Client: What is the target?

Consultant: It is an ArsR family transcriptional regulator from a Candidatus Aenigmatarchaeota archaeon, possibly just one domain. The site is a mostly helical surface, with adjoining loops, where hydrophobic side chains lie among lysines and glutamates.

Client: The target sequence is MLWDDVSFVLGSPLAKKILIVINESKEPIAPVQISKLTKIQRTNVSKKLIPLVEKKLVICVNPESRKWRFYEITPKGREVLEKLNRMQ

My starting nanobody, numbered sequentially along its chain, is EVQLQASGGGFVQPGGSLRLSCAASGYISSSRVIGWFRQAPGKEREFVSAIFGSVETFTYYADSVKGRFTISRDNSKNTVYLQMNSLRAEDTATYYCAPMSLGSLLTGSTSIAYWGQGTQVTVSS

Modelled complex:
């Protein structure tokens, strides 16, 4: 459940970076922007967004778009990051 | 409203080093983006470096300083540092620190509401 999601993010440095950047954005953010901020190649950002959405840690706010899609963190995603922060 | 004060400037020879400090008058969340900027006489203010992050630290550098400058943070002292190594005459400027947004990093914007006082760095032989 939630601890499975914490373990996933903890064990995936790319997913952790992506989730953190999405959380710190005050506006929905696109994969190309995430790529710029994280220095992760855009294709790898897109690949890691799939499980983050499946686990409901982030959500695409405009899934119907044929151009840039934008993502934001969910309450569950914030909870995962809070638990990771407490483990430091 | 938190005020940021830059300090640590001075006179240094080319190739030398300086460490600037950006101290806050109040608490700054580690997720808050703090940026360093500089302005040389007759030039526009430009981005130098930025730091943010709580679980993982993210750092950013302008191409002109990459590899020579290092930004860091000491949360126990509520202070951000800019370590400047291999200084060149072109680094001569007044340096400022200010809070900024991730949006500003993405666009390269220097539209900041309040800059505060800066600290002078002069690199000359």
């Amino acid at each position: 459940m939630l601890w499975d999601d914490v373990s996933f993010v903890l064990g995936s440095p790319l997913a952790k970076k992506i989730l953190i950047v999405i959380n710190e954005s005050k506006e929905p953010i696109a994969p190309v922007q995430i790529s710029k901020l994280t220095k992760i190649q855009r294709t790898n950002v897109s690949k890691k967004l799939i499980p983050l959405v499946e686990k409901k840690l982030v959500i695409c706010v405009n899934p119907e778009s044929r151009k840039w899609r934008f993502y934001e963190i969910t309450p569950k995603g914030r909870e995962v990051l809070e638990k990771l922060n407490r483990m430091q | 409203e938190v005020q940021l004060q830059a300090s640590g400037g001075g006179f240094v020879q080319p190739g030398g080093s300086l460490r600037l400090s950006c101290a806050a008058s109040g608490y700054i969340s580690s997720s808050r983006v703090i940026g360093w900027f500089r302005q040389a006489p007759g030039k526009e203010r430009e981005f130098v470096s930025a730091i943010f992050g709580s679980v993982e630290t993210f750092t950013y550098y302008a191409d002109s300083v990459k590899g020579r400058f290092t930004i860091s943070r000491d949360n126990s002292k509520n202070t951000v540092y800019l370590q400047m190594n291999s200084l060149r005459a072109e680094d001569t400027a007044t340096y400022y620190c200010a809070p900024m947004s991730l949006g500003s990093l993405l666009t390269g914007s220097t539209s900041i509401a309040y800059w505060g006082q800066g600290t002078q760095v002069t690199v000359s032989s």

How does it sit?

Consultant: Its CDR2 lies against target Lys16, Lys17, Ile20 and Val21, while CDR3 and framework Tyr60 gather around target Leu37. All structures and outcomes here are computed, and none is confirmed by experiment.

Client: What does Ser54 to Gly in CDR2 do?

Consultant: Computed binding is essentially unchanged, so the parent stays. The serine only grazes target Glu24, Asn85 and Gln88, and glycine makes no lasting contact. Binder Val55 also slips off target Ile20 and Asn85, at no evident net cost.

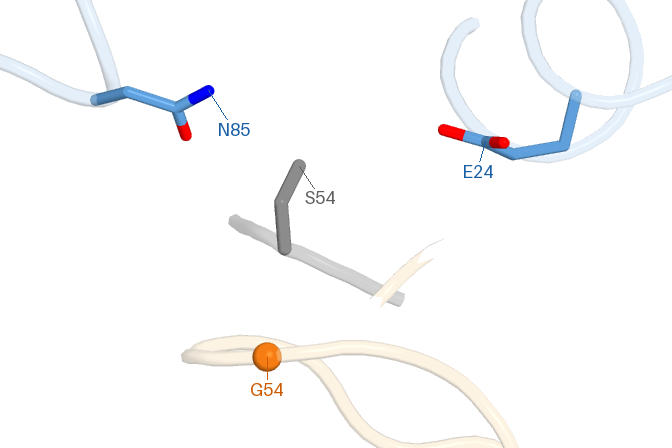
Ser54 to Gly near target Glu24 and Asn85, with the old side chain gray, the new orange and target residues blue. Here and below, any dashes link polar atoms that lie close in one sampled model; the description keeps to bonds found in a majority of the models.

Client: And Gly103 to Arg in CDR3?

Consultant: Computed binding goes up sharply, and this mutant becomes the parent. Glycine had no stable contact, whereas arginine lies against target loop residue Glu27 and forms a salt bridge with it. Its length and positive charge probably suit that acid. Binder Glu56 also gains a salt bridge to target Lys16, and binder Arg32 no longer sits near the like-charged target Lys26.

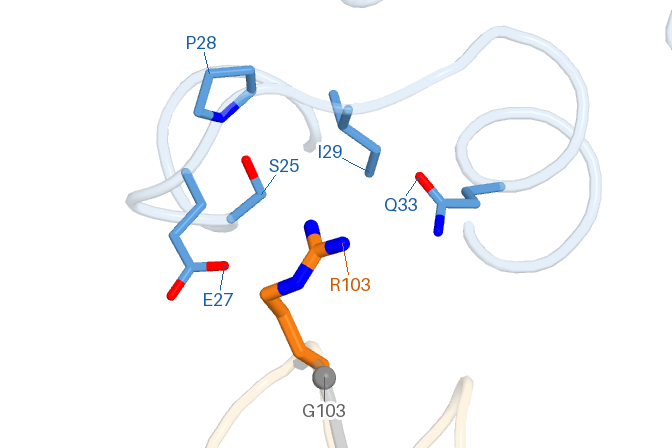
Gly103 to Arg, with target Ser25, Glu27 and Gln33.

Client: What about Arg103 to Ser with Leu106 to Phe?

Consultant: The pair is predicted to destabilize the complex greatly. The parent has the Glu27 salt bridge, and its Leu106 rests on target Gln33, Lys36 and Leu37. The mutant cannot be placed reliably, so neither edit can be singled out.

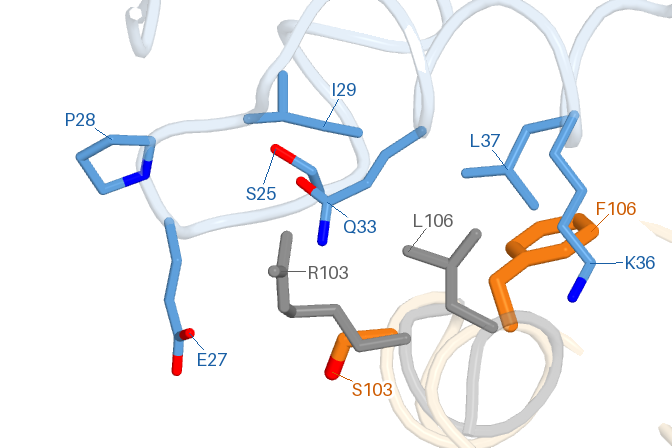
Arg103 to Ser and Leu106 to Phe, overlaid on the parent's pose, with target Glu27, Gln33, Lys36 and Leu37.

Client: Leu102 to Phe with Arg103 to Ile?

Consultant: Computed binding falls steeply, and the binding position becomes uncertain. Isoleucine cannot form a salt bridge with target Glu27, and phenylalanine adds bulk where Leu102 meets target Glu24 and Leu37. Either could be responsible.

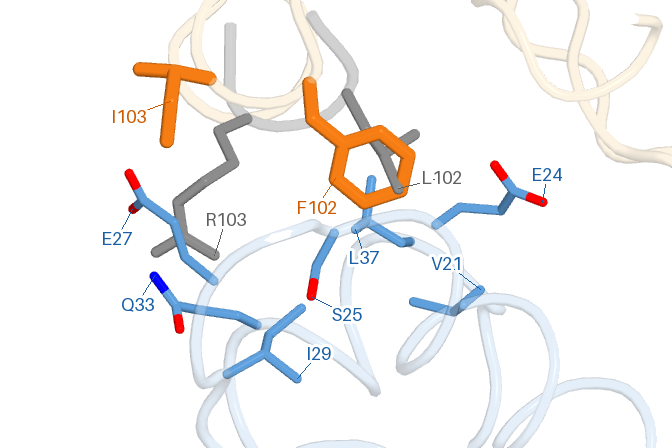
Leu102 to Phe and Arg103 to Ile, with target Glu24, Glu27 and Leu37.

Client: And Leu102 to Phe alone?

Consultant: That is enough for a large predicted destabilization, again without a trustworthy pose. With Arg103 intact, the inference is that a rigid ring fits poorly where leucine sits against target Glu24 and Leu37.

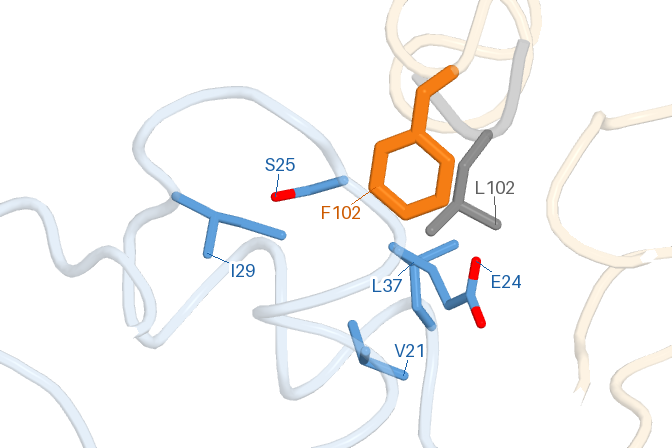
Leu102 to Phe, with target Val21, Glu24 and Leu37.

Client: How about Ser31 to Asn in CDR1 with Ser111 to Asp in CDR3?

Consultant: Together they are predicted to stabilize the complex, and both carry forward into the parent. Their own contacts don't explain it: residue 31 only brushes target Glu24 before and after, and residue 111 has no steady partner. Elsewhere, binder Ser54 gains a hydrogen bond to target Asn85 and a backbone one to Gln88, so the effect may be indirect.

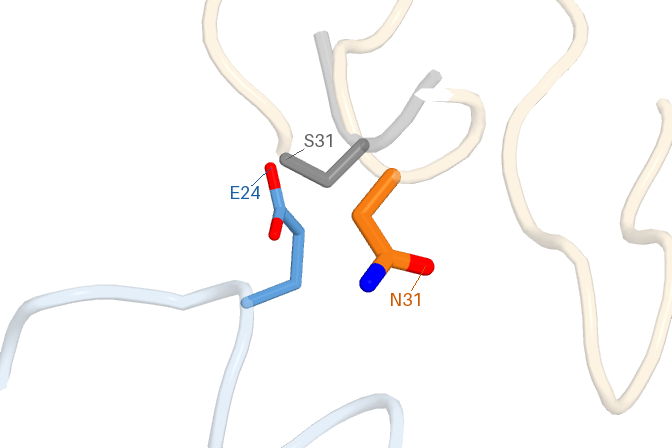
Ser31 to Asn beside target Glu24.

Client: Phe52 to Leu in CDR2?

Consultant: Computed binding goes down a long way. Leucine still touches target Glu24, but Ser54 loses those hydrogen bonds and Val55 leaves target Lys16. New links from binder Arg32 to target Glu24 and binder Glu56 to target Lys17 don't compensate. The phenyl ring may hold CDR2 in position.

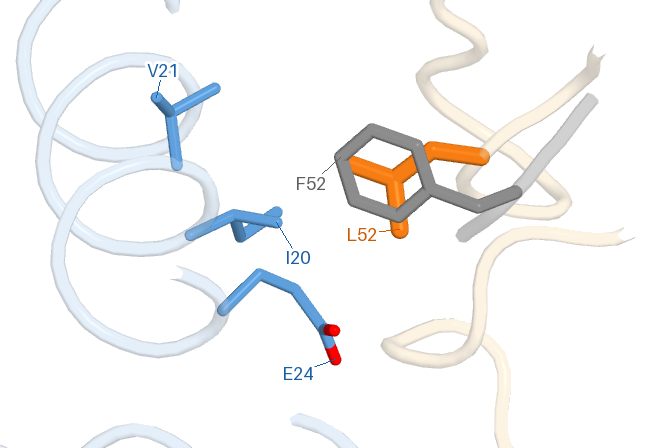
Phe52 to Leu, with target Ile20, Val21 and Glu24.

Client: What happens with Val55 to Ile, also in CDR2?

Consultant: Computed binding goes up, making this the new parent. Isoleucine keeps valine's contacts with target Lys16, Ile20 and Asn85 and also reaches Leu81 and Leu84. Its extra carbon seems to fill a hydrophobic space between the helices.

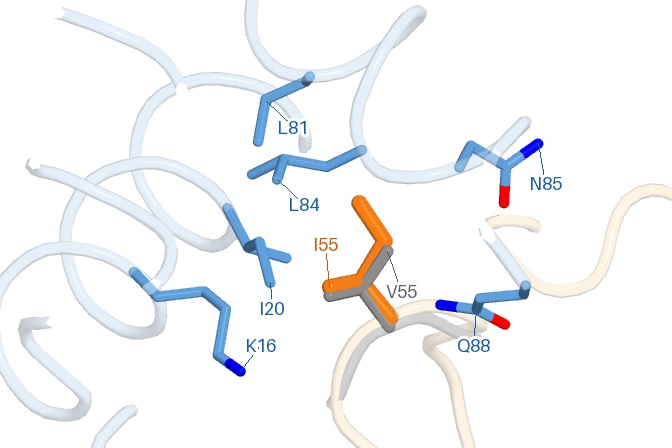
Val55 to Ile, with target Lys16, Ile20, Leu81, Leu84 and Asn85.

Client: Phe52 to Val with Ser54 to Ala?

Consultant: This mutant is predicted to destabilize the complex severely, and no dependable pose emerges. It removes both the ring against target Glu24 and the hydroxyl available to target Asn85. The leucine result makes position 52 a suspect, but the edits aren't separated.

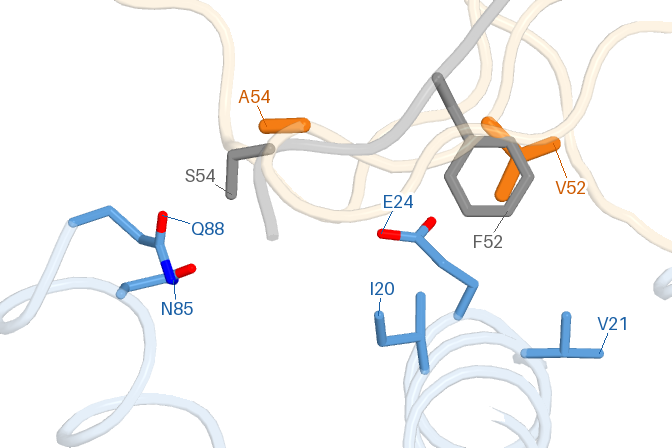
Phe52 to Val and Ser54 to Ala, with target Glu24, Asn85 and Gln88.

Client: Thr59 to Phe in CDR2?

Consultant: Computed binding holds about level, and the parent keeps threonine. Both residues make a backbone hydrogen bond with target Lys39, which probably explains why the side chain matters little. Binder Phe52 picks up target Ile20, without clear benefit.

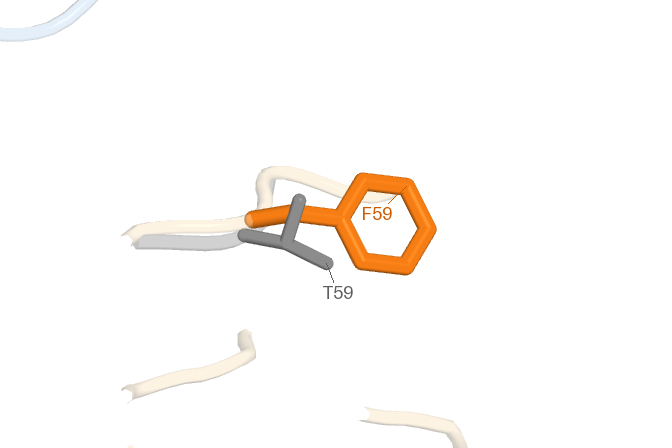
Thr59 to Phe, with no target residue near enough to be drawn.

Client: Leu106 to Ala in CDR3?

Consultant: A large drop in computed binding follows. Leucine spans target Gln33, Lys36 and Leu37, while the short alanine reaches only Leu37. CDR2 contacts shift too, with Ile55 losing target Leu84 and Glu56 swapping its salt bridge from target Lys16 to Lys17.

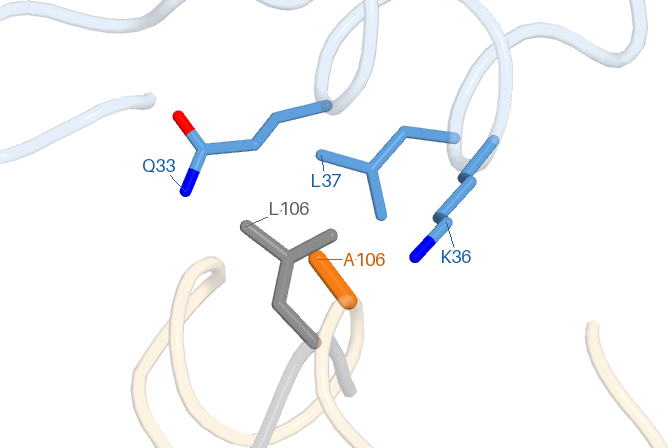
Leu106 to Ala, with target Gln33, Lys36 and Leu37.

Client: Arg103 to Thr?

Consultant: The edit is predicted to destabilize the complex strongly. Threonine, short and uncharged, hardly reaches target Glu27, and the salt bridge disappears. This supports the view that arginine's reach and charge matter here.

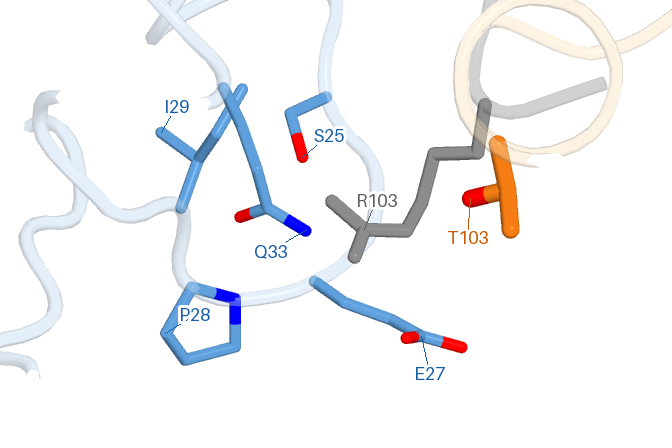
Arg103 to Thr, with target Ser25, Glu27 and Gln33.

Client: Leu106 to Met?

Consultant: Computed binding drops heavily. Methionine still lies on target Gln33 and Leu37, but trades leucine's packing against Lys36 for a backbone hydrogen bond. Taken with alanine, this suggests that leucine's branched shape matters as well as its hydrophobicity.

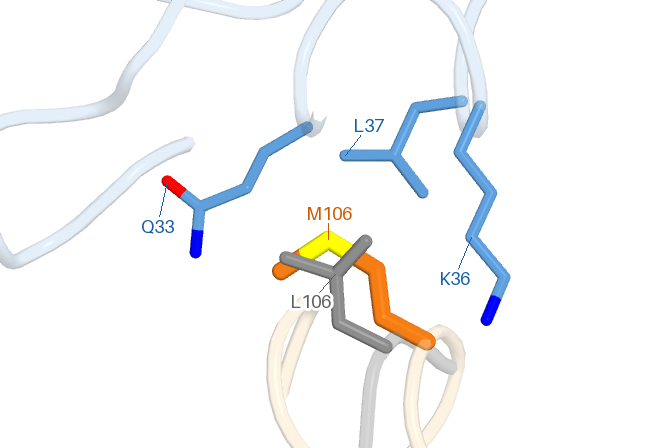
Leu106 to Met, with target Gln33, Lys36 and Leu37.

Client: Ile55 to Tyr?

Consultant: Here the complex is predicted to be far less stable. Tyrosine retains target Lys16, Ile20 and Asn85 but loses Leu81 and Leu84. Valine also missed those leucines, so this spot appears to favor an intermediate, aliphatic side chain.

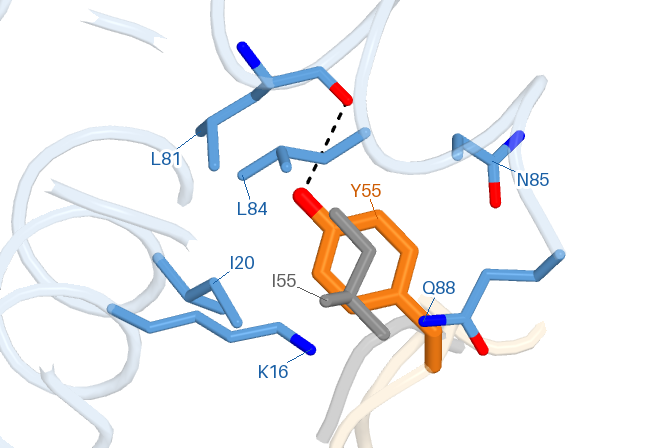
Ile55 to Tyr, with target Lys16, Ile20, Leu81, Leu84 and Asn85.

Client: Phe58 to Trp in CDR2?

Consultant: Computed binding goes down sharply, with no reliable placement of the nanobody. Phenylalanine nestles against target Lys17, Ile20 and Val21, and the larger indole may not fit there.

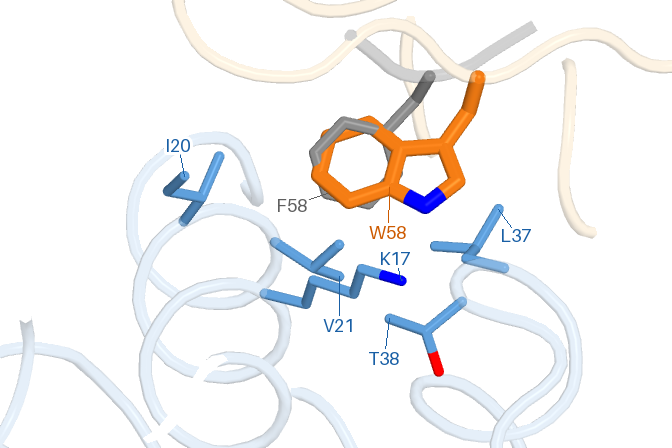
Phe58 to Trp, with target Lys17, Ile20 and Val21.

Client: Phe52 to Tyr with Leu102 to Thr?

Consultant: These are predicted to destabilize the complex greatly, leaving its geometry in doubt. In the parent, both residues press on target Glu24, and Leu102 also on Leu37. Each edit puts a hydroxyl into a nonpolar side chain's place, but their effects can't be told apart.

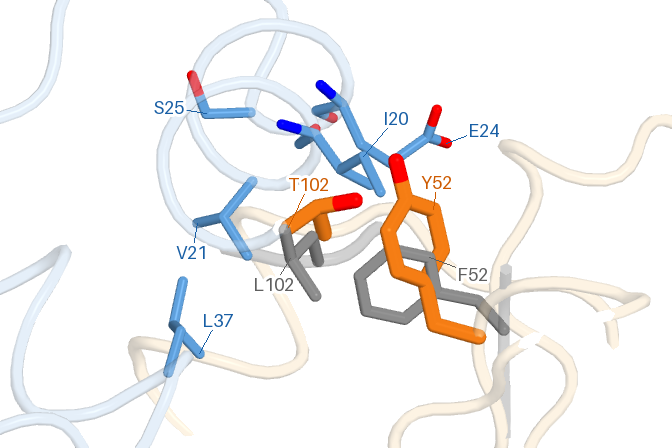
Phe52 to Tyr and Leu102 to Thr, overlaid on the parent's pose, with target Glu24 and Leu37.

Client: Which design is best overall?

Consultant: The one carrying Ser31 to Asn, Val55 to Ile, Gly103 to Arg and Ser111 to Asp. Its computed binding is far above the start's, and its interface is predicted with confidence.

Its sequence is EVQLQASGGGFVQPGGSLRLSCAASGYISSNRVIGWFRQAPGKEREFVSAIFGSIETFTYYADSVKGRFTISRDNSKNTVYLQMNSLRAEDTATYYCAPMSLRSLLTGSTDIAYWGQGTQVTVSS

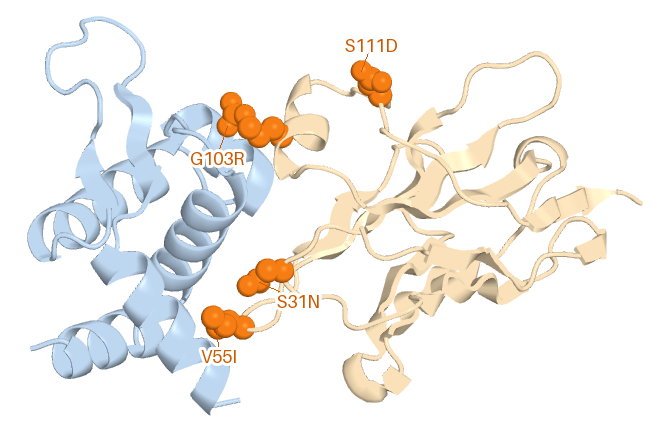
The whole final complex, target pale blue and binder pale orange, with side chains that differ from the start as orange spheres.

Client: So what does this target want from a binder?

Consultant: The predictions favor arginine at binder position 103, pairing with target Glu27, and closely fitted hydrophobic residues elsewhere. In CDR2, that means isoleucine at 55 reaching target Leu81 and Leu84, phenylalanine at 52 against Glu24, and phenylalanine at 58 on Ile20 and Val21. In CDR3, it means leucines at 102 and 106 around target Leu37.

Binder Glu56 pairs with target Lys16, and Tyr60 and Leu105 also cover target Leu37, though none of these was varied. Position 59 tolerates phenylalanine, and Asn31 with Asp111 is favored only as a pair.

The predictions argue against a short, neutral residue at 103, bulkier rings at 55, 58 or 102, giving up the ring at 52, and either a smaller or an unbranched side chain at 106.